The target was the Tle cognate immunity protein 4 C-terminal domain-containing protein.

Target sequence: MLNDAFLCLLATLDFPDKYWALCDRFPLVPGSSFAASKKEILAAFEAAGTSIRYDSRDRSFEIESEKIGAIEWKALLVKQRGGLELMISGLGPEGYIGSNFAVLAYEGKRKEDPGFVRSPFSGPPPYPRPSASNPVQLAALVQEFVGLVREIKAALRKCAEAV

Starting minibinder sequence: SIEKVKKKAKKVAKKIAKEVGSKKEIQKLAYDGKLDKKAKEKAKKEYGGEASEDELEDVAFIALVLLLR

Computed backbone of the complex, before any changes:
């Protein structure tokens, strides 16, 4: 279940616009043959200064794990058919909080702006994901991903301390 | 049409919920980053011979939103 308090926190960070801007800076390039390898992704995270755990069964890269209050937070980059999925997830006594960034941006914007209309049916994917066409772009993309995760976690820590 | 995609997404979400068995298990899959893949796989299984790749992506996305709401 998407958590209303978490979506409101993301709204205070302007997260939907920040995520869509990230997607605009790293668009899918038609005809690109670059498919980031495990080694390249690990190197990108190492250069960004984050600890990382790779799960070969799920082809997922888990980063920035931290318990904040009663909630176990982590971020993930998941290799999927044709792309990279960015996620932030929390699990606590009341259940799961978070999702992939595309869902968080979409649902967060709809909550902020009741007049917002972005149809998932209106042509090129209305829920964009960032892409890298070479290792330099991958490193830059990962830097921005880590930065967004840390911004969200800083806000989460502030909320937990105020309780 | 938009209404047909919504209907397909509701059916996909219902089938995933039935197959997984509980909201707690759906949340565990989501926390582990597996729910997105499951939504895409189920949409393709149910409608892969009927729907375009773009429609399957829309169906999977809406199904994922429904499972997380």
């Amino acid at each position: 279940m998407l958590n209303d308090a978490f979506l409101c926190l993301l709204a205070t960070l302007d997260f939907p616009d920040k995520y869509w801007a990230l997607c605009d800076r790293f668009p899918l390039v038609p005809g690109s043959s670059f498919a980031a390898s495990k080694k390249e992704i690990l190197a990108a995270f190492e250069a960004a200064g984050t600890s990382i755990r790779y799960d070969s069964r799920d082809r997922s890269f888990e980063i920035e794990s931290e318990k904040i209050g009663a909630i176990e937070w982590k971020a993930l980059l998941v290799k999927q058919r044709g792309g990279l999925e960015l996620m932030i997830s929390g699990l606590g006594p009341e259940g799961y909080i978070g999702s992939n960034f595309a869902v968080l941006a979409y649902e967060g914007k709809r909550k902020e702006d009741p007049g917002f209309v972005r149809s998932p049916f209106s042509g090129p994917p209305p829920y964009p994901r960032p892409s890298a066409s070479n290792p330099v772009q991958l490193a830059a993309l990962v830097q921005e991903f880590v930065g967004l995760v840390r911004e969200i976690k800083a806000a989460l820590r502030k909320c937990a301390e105020a309780v | 049409s938009i209404e047909k995609v919504k209907k397909k997404a509701k059916k996909v979400a219902k089938k995933i919920a039935k197959e997984v068995g509980s909201k707690k298990e759906i949340q565990k899959l989501a926390y582990d980053g597996k729910l997105d893949k499951k939504a895409k796989e189920k949409a393709k299984k149910e409608y892969g011979g009927e729907a375009s790749e773009d429609e399957l992506e829309d169906v999977a996305f809406i199904a994922l939103v429904l499972l997380l709401r």

Every structure and effect described here was computed, not measured.

## Variant 1: Q27L+E57L+L68F

Binding after Q27L+E57L+L68F was predicted to be far weaker than for the starting design. In that binder, Q27 and L68 both rested against target Y96, and Q27 also hydrogen-bonded to its backbone. Binder E57 only grazed target Y127 and R129. Leucine can replace neither a polar amide nor a charge, and phenylalanine adds bulk. The variant could not be placed reliably on the target, however, and no single mutation could be blamed.

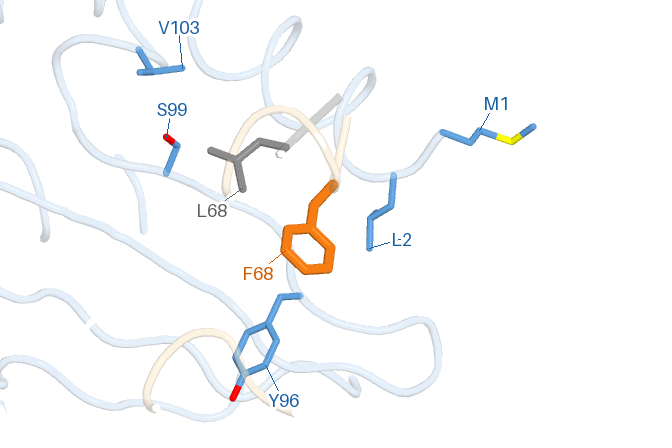
L68F near target M1, Y96, S99 and V103, with the old side chain in gray, the new one in orange and target residues in blue. Only one of the repeated predictions is pictured each time, with dashes for its possible hydrogen bonds; the text counts only contacts that most of the models share.

## Variant 2: A30I

Under A30I, the predicted affinity of the binder hardly moved. The alanine had packed against target Y96, whereas the isoleucine only brushed target M87, S89, G98 and S99. The binder shifted, its K28 reaching target Y96 and its D54 pairing with target R81, while contacts such as binder V5 with target F121 disappeared. Gains and losses may have cancelled, and the mutation was not kept.

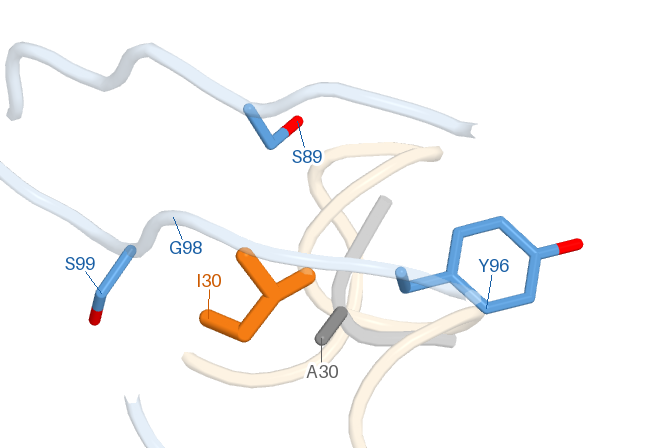
A30I beside target S89, Y96, G98 and S99.

## Variant 3: Y31K+D36Q+R69Q

The Y31K+D36Q+R69Q form was predicted to grip the target far less tightly than the starting binder. Binder Y31 had lain against target K74, S89, G90, L91 and Y96 and hydrogen-bonded to the backbone of target E72. Binder D36 had hydrogen-bonded to target N100, and binder R69 had formed a salt bridge with target E107. No dependable pose emerged. Trading an aromatic ring for a positive charge beside target K74 was a plausible cause, though the other mutations may have contributed.

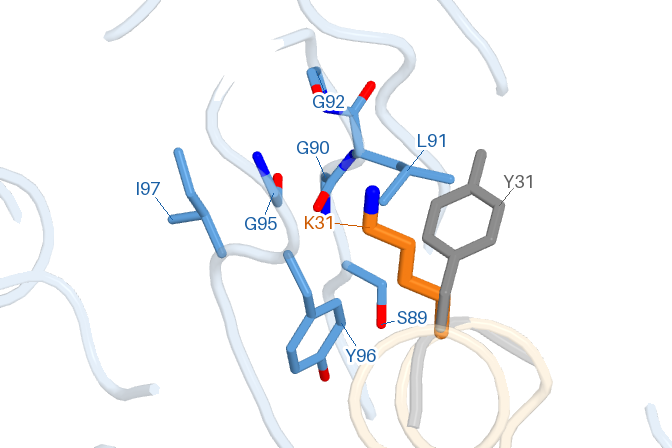
Y31K, with the variant laid onto the earlier design's pose, near target S89, G90, L91 and Y96.

## Variant 4: G33K+Y47F+R69Q

Swapped into the starting design, G33K+Y47F+R69Q impaired predicted binding. G33, in a binder loop, had lightly touched target V78 and M87, while Y47, in helix 3, had no consistent partner. Lysine may have crowded the loop, and glutamine could not retain the salt bridge to target E107. With the variant's position uncertain, neither explanation could be confirmed.

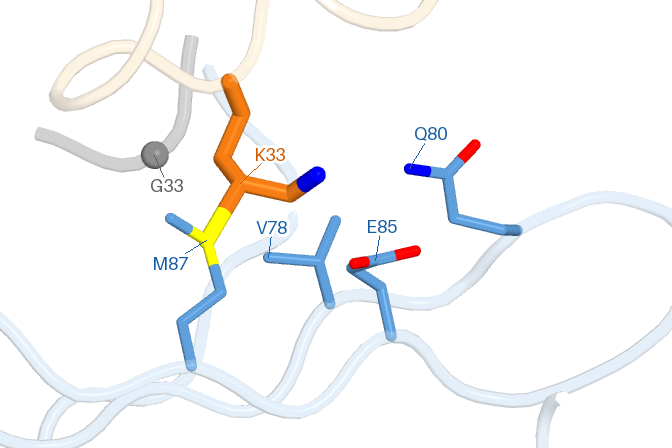
G33K near target V78, Q80, E85 and M87.

## Variant 5: Y31N

Versus the starting design, Y31N was predicted to bind worse. This variant isolated the helix 2 tyrosine, and without it the binder had no well-defined placement. Asparagine can form hydrogen bonds, but it was probably too short to reach the backbone of target E72 and too small to cover the surface around target L91 and Y96.

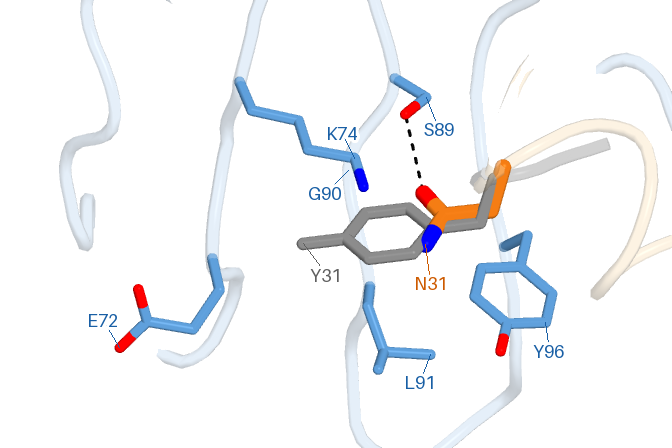
Y31N among target E72, K74, S89, G90, L91 and Y96.

## Variant 6: A30W

Binding after A30W was computed to be weaker than for the starting design. The small helix 2 alanine had fitted against target Y96, but the tryptophan version gave no trustworthy pose. Since isoleucine had been tolerated with a shift, this site probably had room for moderate growth but not for a large double ring.

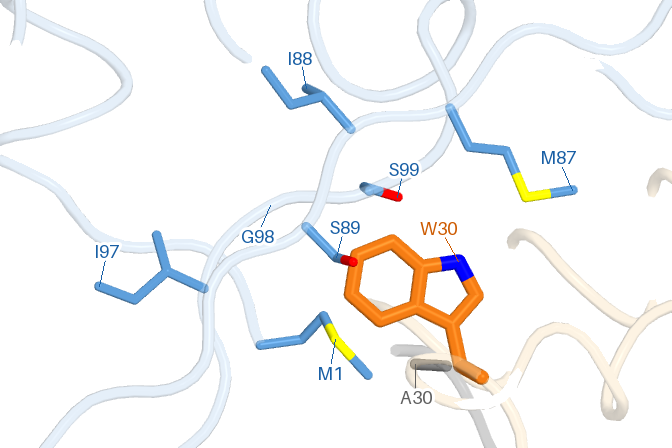
A30W near target M1, M87, S89, G98 and S99.

## Variant 7: Q27I+L64S+L68V

Under Q27I+L64S+L68V, predicted affinity fell below that of the starting design. In binder helix 4, L64 had contacted target V103 and L68 had contacted target Y96. Serine and valine offer less nonpolar surface, and isoleucine cannot make the side-chain hydrogen bonds of glutamine. Any of these losses might have mattered, and the modelled complex was too uncertain to reveal new contacts.

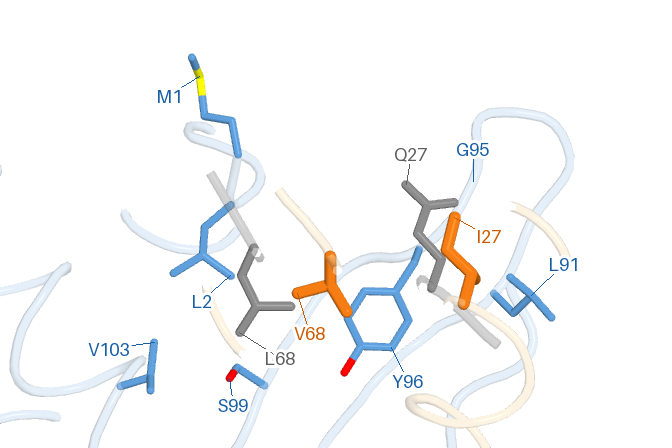
L68V and Q27I near target M1, L91, Y96 and V103.

## Variant 8: K37P

The K37P form was expected to hold the target far less tightly than the starting binder. Binder K37 had sat near the like charge of target R59, so removing it could have relieved repulsion. Proline, however, lacks a backbone amide hydrogen and may have distorted helix 3, which also carried the contact residues K34 and D36. No reliable arrangement of the complex was found.

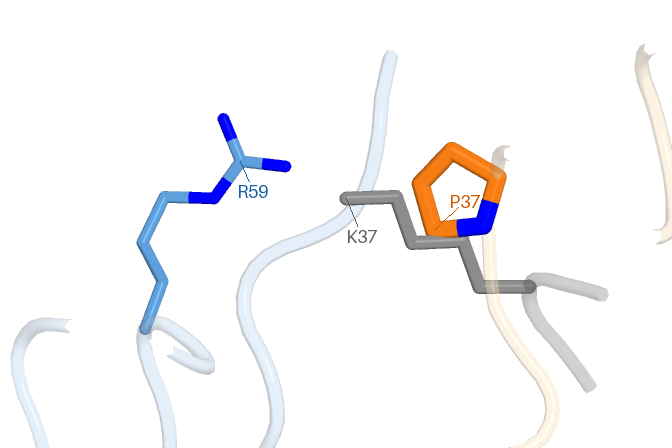
K37P, with the variant laid onto the earlier design's pose, beside target R59.

## Variant 9: I2Q

Introduced into the starting design, I2Q boosted predicted binding. At this position in binder helix 1, both isoleucine and glutamine leaned on target F121, so the contacts did not explain the gain. The mutation was carried forward, and this variant became the best design so far.

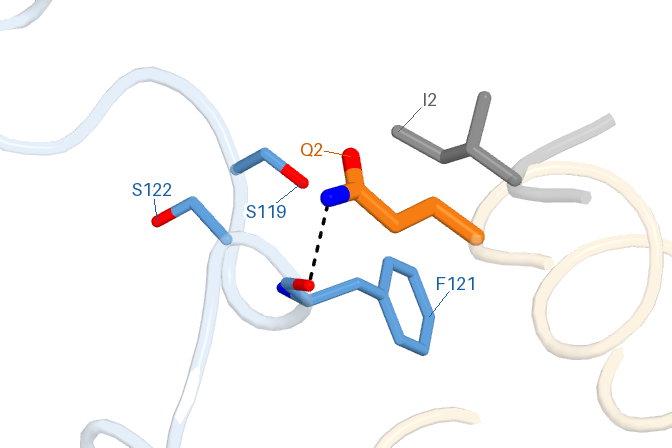
I2Q beside target S119, F121 and S122.

## Variant 10: K40E+E53P+R69I

Versus the best design so far, K40E+E53P+R69I was predicted to bind better. Binder K40 had hydrogen-bonded to target Q80 but lay near the positive target R129, whereas the new glutamate formed a salt bridge with target R59. In helix 4, E53P exchanged a salt bridge with target R81 for packing against it. At the binder's C-terminus, R69I gave up a salt bridge with target E107, removed a like charge near target R110 and added nonpolar contact with target V103.

The pose shifted as well. Binder K37 gained a hydrogen bond to the backbone of target R57, while binder Q2 and V5 left target F121 and binder D32 lost its pairing with target K74. Carrying less positive charge toward an arginine-rich surface may have helped, although no mutation was tested alone. All three were kept.

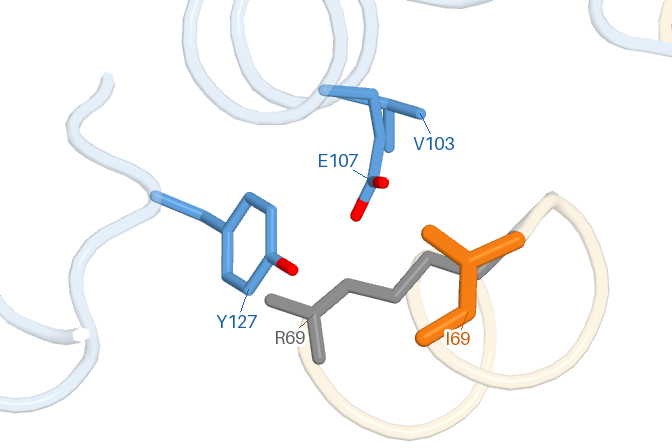
R69I, with the old binder laid onto the new pose, near target V103, E107 and Y127.

## Variant 11: K24E+D36Y+I62M

Binding after K24E+D36Y+I62M was predicted to be far stronger than for the best design so far. Binder D36, in helix 3, had touched target V78 and hydrogen-bonded to target Q80, but its charge lay close to target E85. Tyrosine packed against the same V78 and Q80 without that repulsion. Binder position 24 contacted target Y96 before and after, and position 62 had no steady partner in either design. Elsewhere, binder E57 gained a hydrogen bond to the backbone of target G83 and packing against target R129.

The contacts made position 36 a plausible contributor, but the gain belonged to the set, and all three mutations were carried forward.

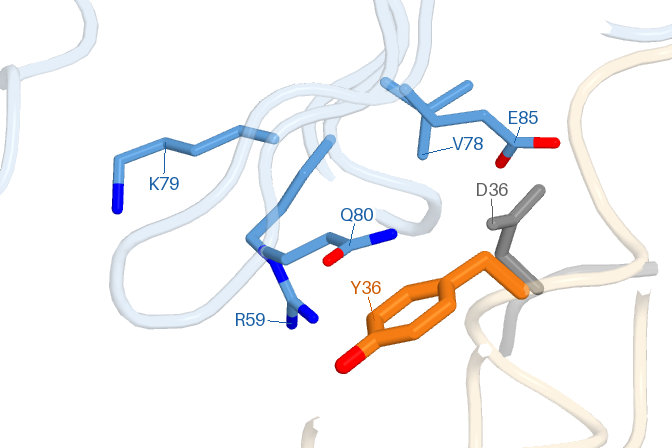
D36Y near target R59, V78, Q80 and E85.

## Variant 12: E24Y+Y31M+D58Y

Under E24Y+Y31M+D58Y, modelled affinity dropped far below that of the best design so far. Binder M31 covered much the same surface as the tyrosine, but the hydrogen bonds to target E72 and K74 were gone. Position 24 left target Y96 and merely skimmed target L91. D58Y traded a salt bridge with target R129 for packing and hydrogen bonds along the target stretch from P120 to Y127. The binder moved, and its K34 lost a salt bridge with target D58. The new contacts apparently could not make up for the lost polar ones, and the variant was set aside.

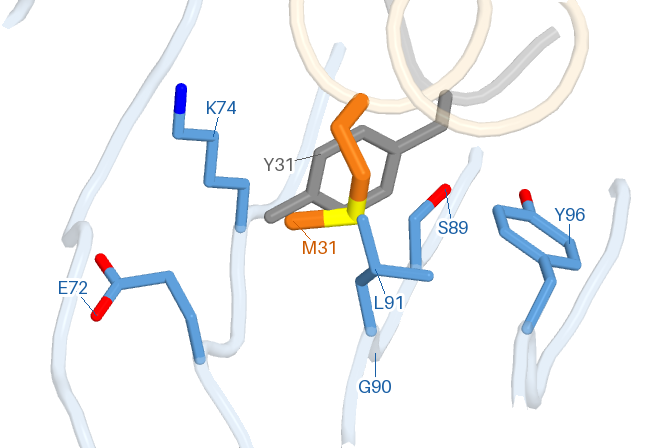
Y31M among target E72, K74, S89, G90, L91 and Y96.

## Variant 13: Y36D+E41K+P53E

The Y36D+E41K+P53E form was predicted to grip the target less tightly than the best design so far. Aspartate at binder position 36 regained its hydrogen bond to target Q80 but again sat near the negative target E85. Position 41 made no lasting contact, and position 53 stayed against target R81. Binder E57 lost the contacts it had gained in variant 11. This reversal supported a preference for an uncharged residue at position 36 without isolating it.

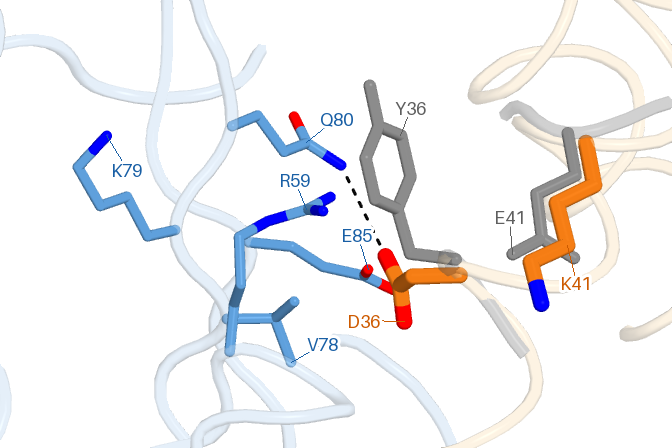
Y36D and E41K, shown with target R59, V78, Q80 and E85.

## Variant 14: Y36L+M62L+L68M

Swapped into the best design so far, Y36L+M62L+L68M left predicted binding about the same. Binder L36 packed against target V78 and Q80 as tyrosine had, suggesting that an aromatic ring was not essential. Binder L62 only grazed target Y127, and M68 settled against target S99, which the leucine had scarcely reached. Binder E57 lost hydrogen bonds to target G82 and G83 but gained a salt bridge with target R81. The mutations were not kept.

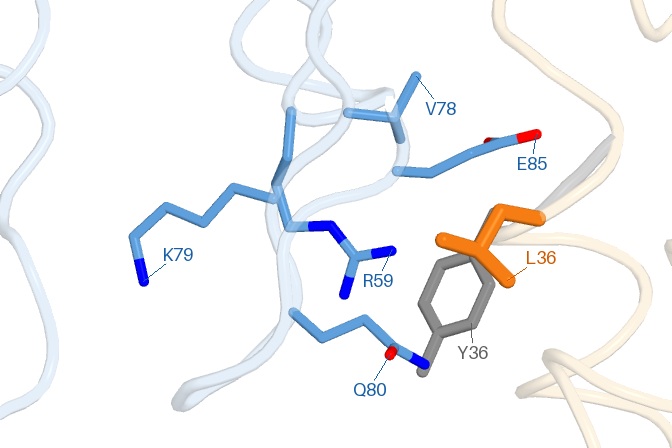
Y36L near target R59, V78, Q80 and E85.

## Variant 15: Q27K

Versus the best design so far, Q27K was predicted to bind about equally well. Both side chains lay against target M1 and Y96, perhaps through the methylene groups that glutamine and lysine share. The binder retained Q27.

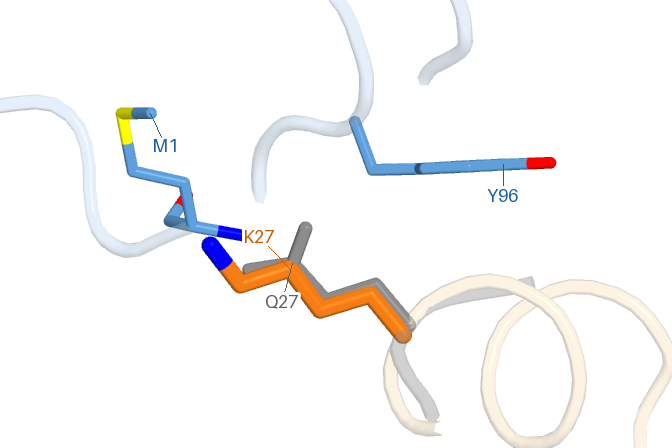
Q27K beside target M1 and Y96.

## Variant 16: K28R

Binding after K28R was computed to be about the same as for the best design so far. Arginine preserved the positive charge at this helix 2 position and the contact with target Y96, which probably explained the neutral result. The binder retained K28.

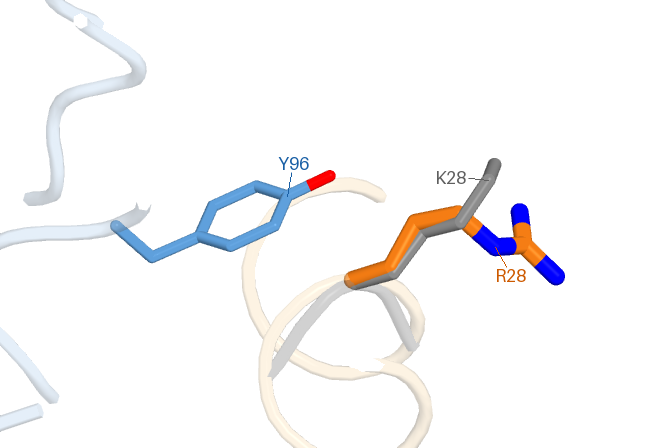
K28R beside target Y96.

## The final design and the target's preferences

The best design overall was variant 11, which carried I2Q+K24E+D36Y+K40E+E53P+I62M+R69I and was predicted to bind far better than the start, with a confidently modelled interface.

Final sequence: SQEKVKKKAKKVAKKIAKEVGSKEEIQKLAYDGKLYKKAEEKAKKEYGGEASPDELEDVAFMALVLLLI

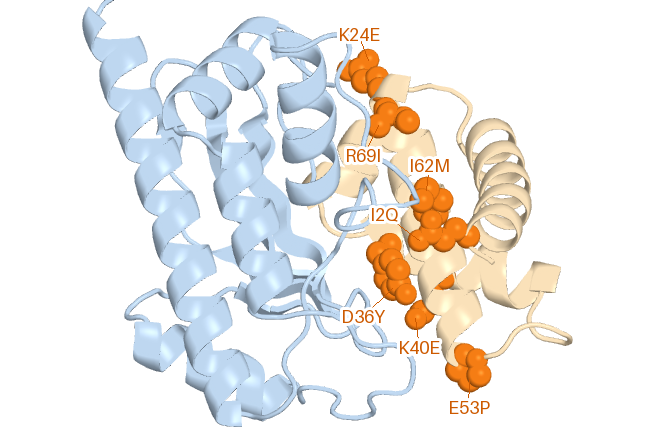
The whole final complex, with the target in pale blue, the binder in pale orange and the side chains that differ from the start as orange spheres.

In binder helix 2, the predictions favored tyrosine at position 31, where it combined broad packing with a hydrogen bond to the backbone of target E72. Long side chains at positions 24, 27 and 28 lay against target Y96, with some latitude in their identity.

In helices 3 and 4, the favored designs had an uncharged tyrosine or leucine at position 36, against target V78 and Q80, and presented acids to the target's arginines: binder E40 to R59, D54 to R81, and E57 and D58 to R129. Binder K34 paired with target D58. Nonpolar binder F61, V65 and I69 covered the patch around target A102, V103 and Y127. These preferences rested on combined mutations and modelled contacts, so they were less certain than the preference for Y31.

The predictions argued against asparagine at binder position 31, tryptophan at 30 and proline at 37, and more tentatively against an acid at 36 beside target E85 or positive charges facing the target's arginines.